Client: Which surface does this binder cover? The target is phosphoglycerate mutase from Bacillaceae: MELYFFRHAQGQHVLRPPQSLQMLDPSLTEIGEAQADWLQKTFPVSTDDLFIISPLRRTIQTALIWTNDVHCQKIVHPFIGPRMFPLLSAESAYGCDQILKIETIKKEFPQLEMANIEEIHWQTGINTIPQDTFVDLAKQFITWCKSLNKDRIFIVSHDGTITAYRQYLGEAVTRDHFLGDIGWHRVTT

The starting design is an 86-residue minibinder: GREAVLEALRERGRTLPGLHAIFREHGDELIELLREAYGDDADESVAALRDLRDAPTVEEARRRIQADPVHFVVFDQVLSLAYGPH

Backbone model:
Amino acid sequence: MELYFFRHAQGQHVLRPPQSLQMLDPSLTEIGEAQADWLQKTFPVSTDDLFIISPLRRTIQTALIWTNDVHCQKIVHPFIGPRMFPLLSAESAYGCDQILKIETIKKEFPQLEMANIEEIHWQTGINTIPQDTFVDLAKQFITWCKSLNKDRIFIVSHDGTITAYRQYLGEAVTRDHFLGDIGWHRVTT
Amino acid sequence: GREAVLEALRERGRTLPGLHAIFREHGDELIELLREAYGDDADESVAALRDLRDAPTVEEARRRIQADPVHFVVFDQVLSLAYGPH
């Protein structure tokens, strides 16, 4: 099975830093929308493909624009939400990394499935949880992905989160590596 | 030229050592590309690019990034030039 970790397209939170990083629920920029359209052309997907999406507007918009010509399964899952790498104190968390409430996602994006995950995880997310807790949740997430019996799965997430999963999966990672907007990393499991 | 800078970003821009070298070799062209893509929204990225370019070593660039998170915006805006329709 192949996991394709994609960083979302450009969000409005990066336009006027550092203050813009405290923006709640940033949408994609016009550049971000164009990047997601470009993904549609460069990484075509089919009705058999599965998308697992971080519970934020920018990751959802990336996936929906990318797949707007294909009817494929899309599941929102809190275990691929924003996570700092390296892990820092909760006071270092940005407003742009606060995950959306389930009710907001269901109302605005009714085509998305919500992962069957305990309410506490939808409230807390993974951004500031201790490393031991993250490892347990990452194990659950990867095990769940394997149980879906797919040849490939697309995961639309965040740079720090993707780095944390790469480390969990046994890769040597450093702070020197970045994906950038719509950058991606493939893992065979 | 423009294509040479974009190709360097695709090849080397995903690591700090590669990005630092590109900033030092192609900084002026990158500033022009950032202004073209972002207009005045590039102001902080241009300032951070100049700061990281002026770091004499990758180790000093890393220290500056750790000290001021605004430098992460430089990565996001610069890398979007290589992975999008610019």

Consultant: It covers a largely nonpolar patch around target V14, L15 and P17, the charged R7 and R16, and a loop carrying D176 and F178. Every structure and outcome here comes from computed predictions, with no affinity measured.

Client: True or false: D76H+P85I would outperform the starting design.

Consultant: False, it is predicted to underperform badly. Binder D76 forms a salt bridge with target R7, and P85 rests on target A34 and Q35. The variant has no reliable placement, possibly because histidine cannot replace that negative charge.

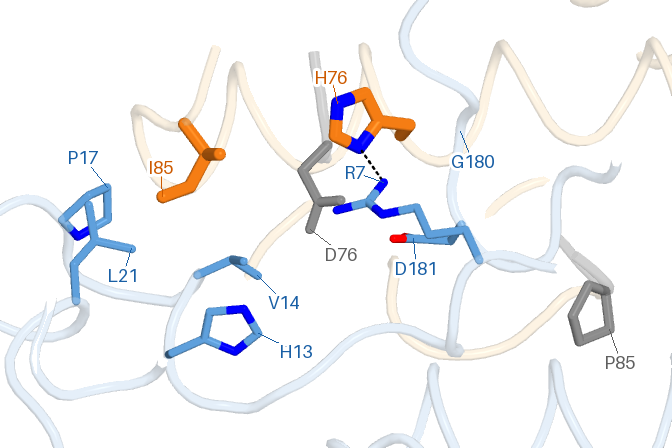
D76H+P85I near target R7, V14 and D181, with old side chains gray, new ones orange and target residues blue. Dashes in these pictures mark polar contacts in a single prediction; the discussion ignores those that don't recur across predictions.

Client: Would F75K+D76E be a gain or a loss for binding?

Consultant: A predicted gain, making this the parent sequence for further mutations. Lysine lies against target F178 as phenylalanine did, presumably through its hydrocarbon stem. Glutamate keeps the bridge to target R7 but leaves V14, while binder V70 picks up target P18. Neither mutation can be credited alone.

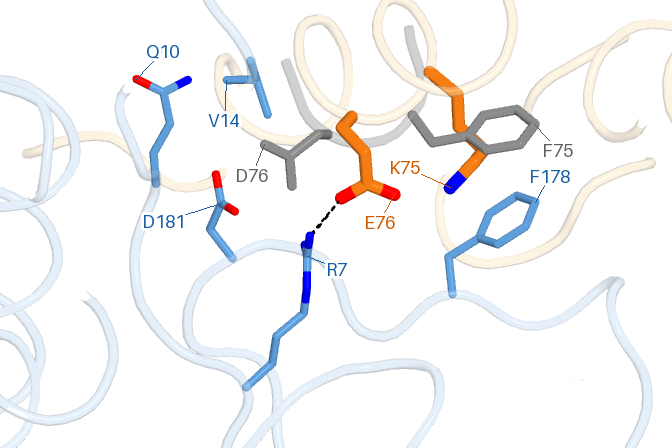
F75K+D76E with target R7, V14 and F178.

Client: Does L16A+D41E enhance binding?

Consultant: No, it reduces predicted binding. Alanine keeps the backbone hydrogen bond to target D176 and still touches F178, and glutamate still pairs with target R16. The contacts leave the loss unexplained.

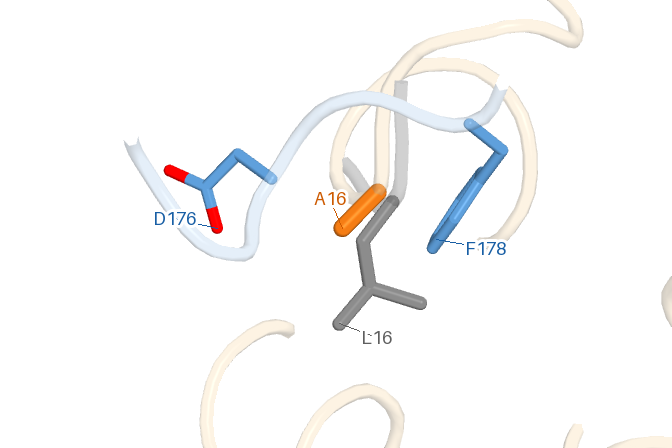
L16A beside target D176 and F178.

Client: True or false: Q66Y+Y83H would outperform the parent sequence.

Consultant: True in the predictions, and both mutations carry forward. Tyrosine keeps glutamine's contact with target R175 and adds a hydrogen bond to its backbone, a plausible source of the gain. Binder Y83 only grazes target Q35, D181 and I182, and histidine grazes Q35 alone.

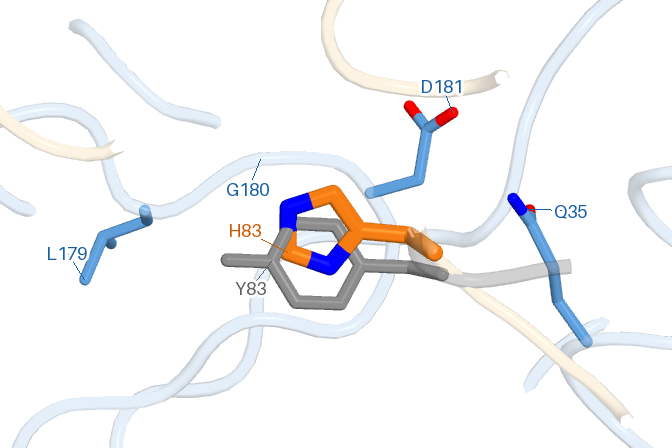
Y83H near target Q35 and D181.

Client: Would Y38R+K75N be a gain or a loss?

Consultant: A large predicted loss, with no dependable binding mode. Binder Y38 hydrogen-bonds to target Q10 and leans on L15, while K75 covers target F178. Arginine and the short, polar asparagine may suit those nonpolar neighbors poorly.

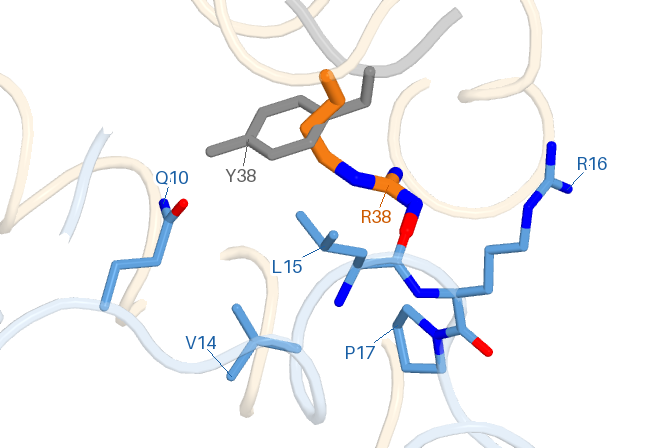
Y38R with target Q10, L15 and R16.

Client: Does D41N+V70L enhance binding?

Consultant: No, predicted binding falls sharply. In the parent sequence, D41 lies against target R16, and V70 against target P17 and P18. The variant cannot be placed with confidence, so lost charge attraction and crowding at the prolines are only possibilities.

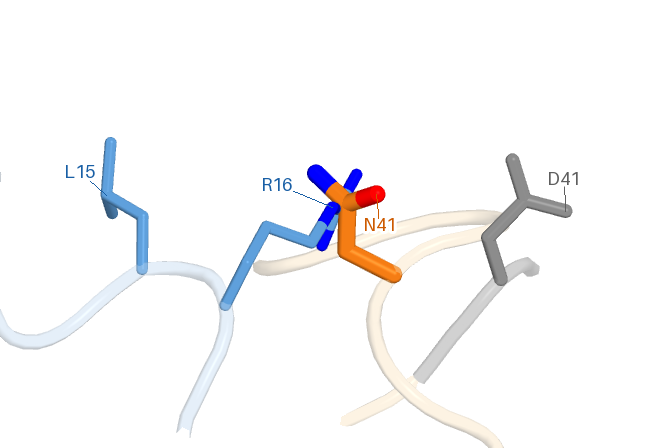
D41N near target L15 and R16, with the variant laid onto the earlier pose.

Client: True or false: K75Q+L79M would outperform the parent sequence.

Consultant: False, it is expected to underperform. Both original side chains touch target F178. Glutamine stays there, but methionine finds no lasting contact, suggesting thinner coverage of the ring.

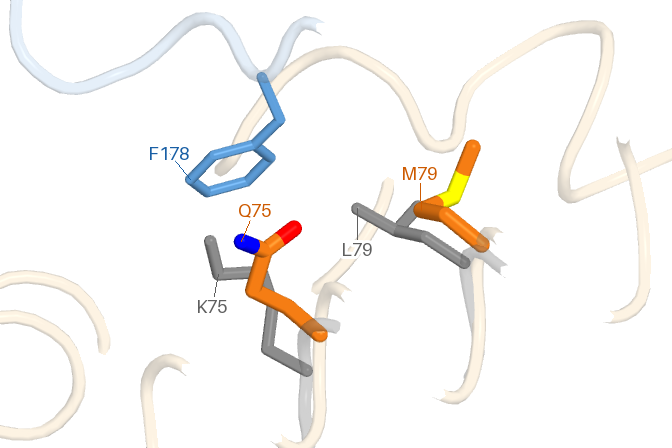
K75Q+L79M beside target F178.

Client: Would E44D+Y66L+E76S be a gain or a loss?

Consultant: A heavy computed loss, leaving the pose uncertain. Binder E44 only brushes target P17 through Q19. However, leucine lacks tyrosine's hydroxyl for bonding to target R175, and serine cannot form a salt bridge with target R7. Either could matter.

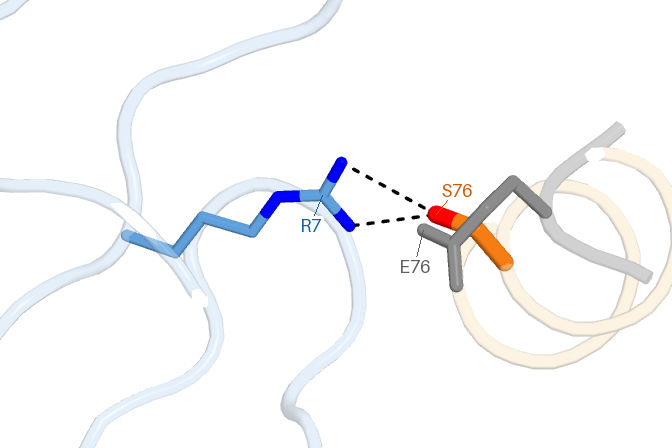
E76S beside target R7.

Client: Does E7A+A37V enhance binding?

Consultant: Yes, it enhances predicted binding, and both mutations join the parent sequence. Binder position 7 has no stable target contact before or after, and valine newly skims target I31. That is too little to explain the gain.

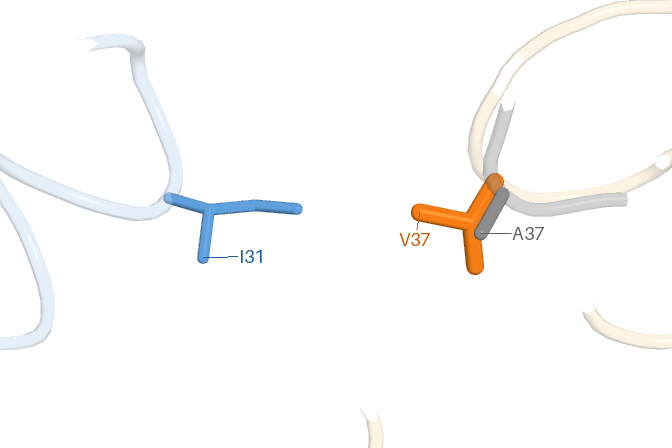
A37V beside target I31.

Client: True or false: L16F+D41L would outperform the parent sequence.

Consultant: False, it is predicted to fall far behind. Phenylalanine keeps leucine's contacts with target D176 and F178 and adds R175. At binder position 41, a salt bridge with target R16 gives way to a glancing touch, which may be the costly part.

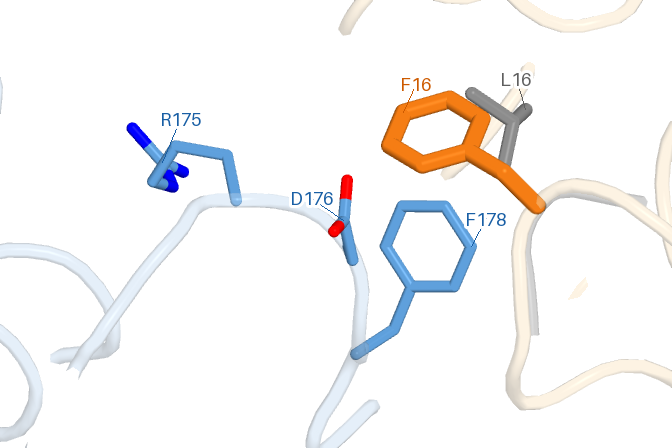
L16F with target R175, D176 and F178.

Client: Would P17A+P85L be a gain or a loss?

Consultant: Neither one in the predictions, so the parent sequence stays. Binder position 17 has no regular partner either way. Leucine gives up proline's contact with target W38, but binder H86 takes it over, perhaps compensating.

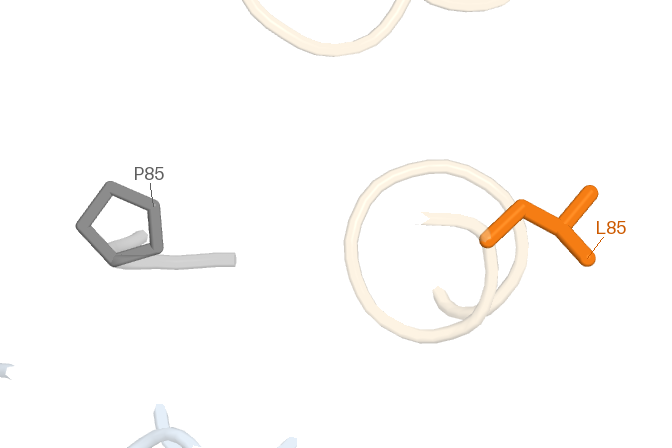
P85L with the old binder laid onto the new pose and no target residue close enough to draw.

Client: Does R14P+K75A enhance binding?

Consultant: No, it greatly reduces modelled binding. Proline keeps the backbone hydrogen bond with target F178, and alanine still touches that residue. Elsewhere, binder S80 loses its hydrogen bond to target Q10, and E76 trades one acidic neighbor, target D181, for another, D159. No single cause stands out.

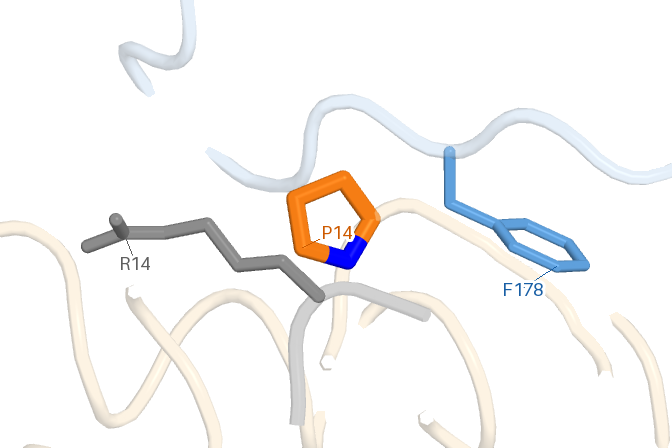
R14P beside target F178.

Client: True or false: R14E+P69Q would outperform the parent sequence.

Consultant: False, the prediction is much worse, with no settled pose. Binder R14 bonds backbone to backbone with target F178, and P69 sits on target Y94. Reversing a charge near the target's acidic loop could hurt, as could losing the rigid proline.

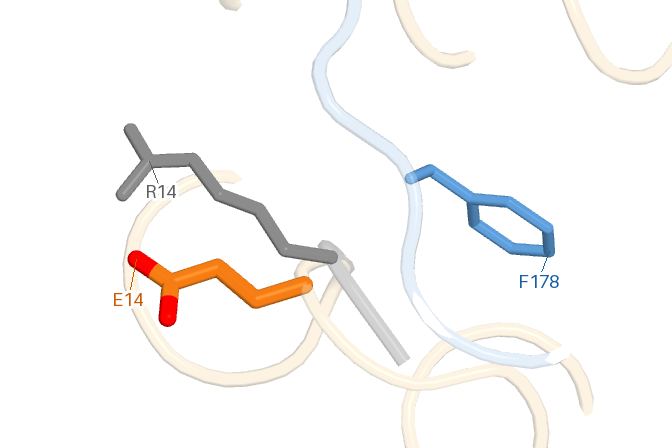
R14E near target F178, with the variant laid onto the earlier pose.

Client: Would L16A+E44Q be a gain or a loss?

Consultant: A large predicted loss. Glutamine brushes target P17 through Q19 just as glutamate does. Alanine, however, releases target D176 and F178, and binder R14, L19 and K75 also lose F178. Leucine may anchor this loop, although the earlier L16A round retains its contacts.

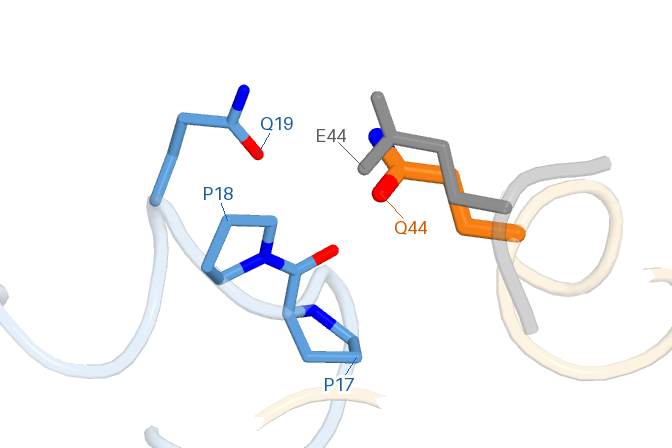
E44Q near target P17, P18 and Q19.

Client: Does D41E+K75I+P85T enhance binding?

Consultant: No, computed binding drops steeply. Glutamate touches target R16 without aspartate's salt bridge. Isoleucine stays on target F178 while binder L79 leaves it, and threonine hardly reaches target W38, where proline rests. These losses may add up.

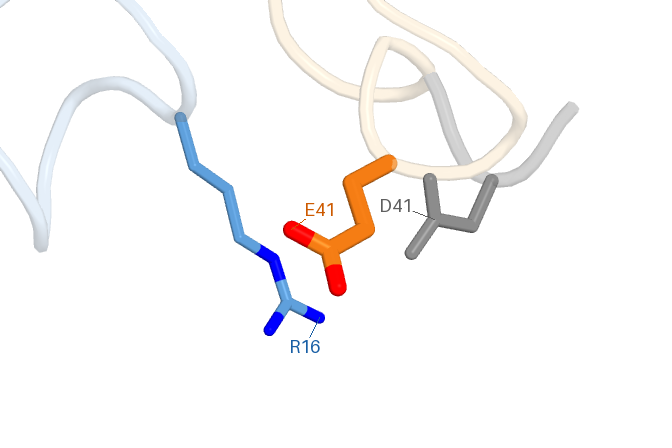
D41E beside target R16.

Client: True or false: F72V+E76D+P85L would outperform the parent sequence.

Consultant: True, it is predicted to outperform it, and all three carry forward. The shorter aspartate keeps the bridge to target R7 and no longer sits close to D181, possibly easing repulsion. Binder position 72 has no persistent contact either way, and position 85 leaves target W38. Binder Y38 gains target I31, and S80 switches from target Q10 to Q35, so the credit cannot be assigned.

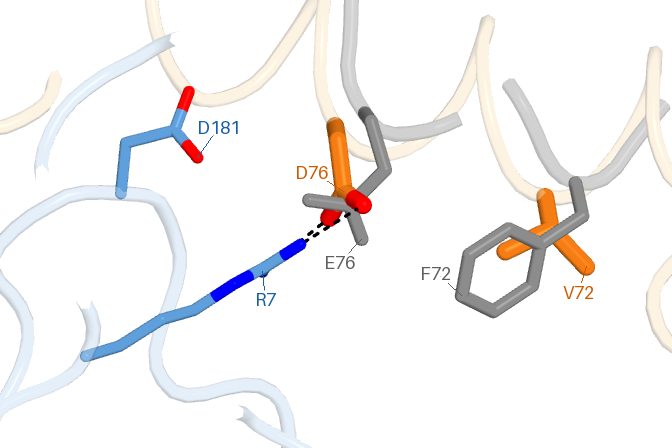
F72V+E76D with target R7 and D181.

Client: Would V73I+H83E be a gain or a loss?

Consultant: A large predicted loss, though the contacts hardly change. Isoleucine meets target V14, P17 and L21 as valine does, and glutamate, like histidine, only skirts target Q35, D181 and their neighbors. Extra bulk or repulsion from D181 are tentative explanations.

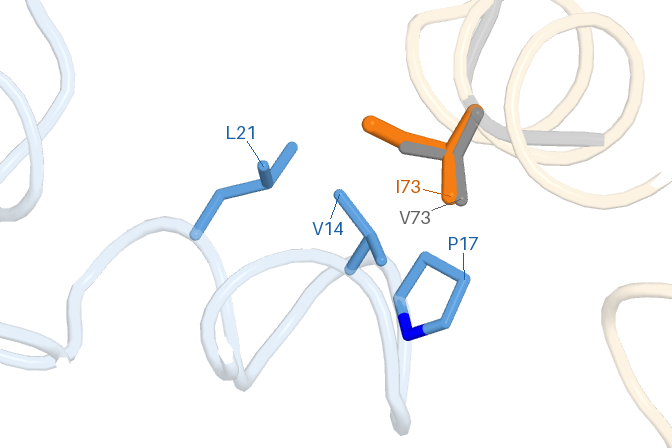
V73I against target V14, P17 and L21.

Client: Which design is best overall?

Consultant: The one carrying E7A+A37V+Q66Y+F72V+F75K+Y83H+P85L, with position 76 back at aspartate. Its interface is confidently modelled, and its predicted binding is far better than at the start: GREAVLAALRERGRTLPGLHAIFREHGDELIELLREVYGDDADESVAALRDLRDAPTVEEARRRIYADPVHVVVKDQVLSLAHGLH

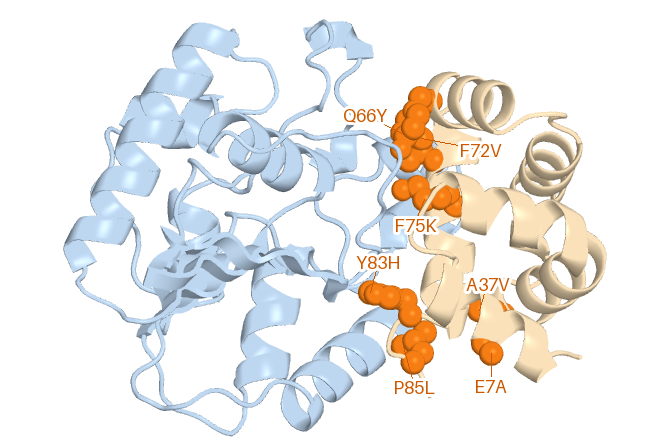
The final complex, with the target pale blue, the binder pale orange and side chains that differ from the start as orange spheres.

Client: What does this target want from a binder?

Consultant: The predictions favor holding the target's R175 to F178 loop through backbone hydrogen bonds from binder R14 and L16, a salt bridge from R62 and a hydrogen-bonding tyrosine at 66. Hydrocarbon from binder L16, L19, L79 and the stem of K75 surrounds target F178.

On the target's V14 to L21 patch, they favor compact valines at binder positions 70 and 73, with Q77 bonding to the target backbone and Y38 linking target Q10 and L15. Aspartates at binder positions 76 and 41 suit target R7 and R16, and glutamate also serves at 76.

They disfavor variants that remove those acids, shrink binder L16, enlarge those valines or put arginine at 38. Because every round combines mutations, each single-position preference remains an inference.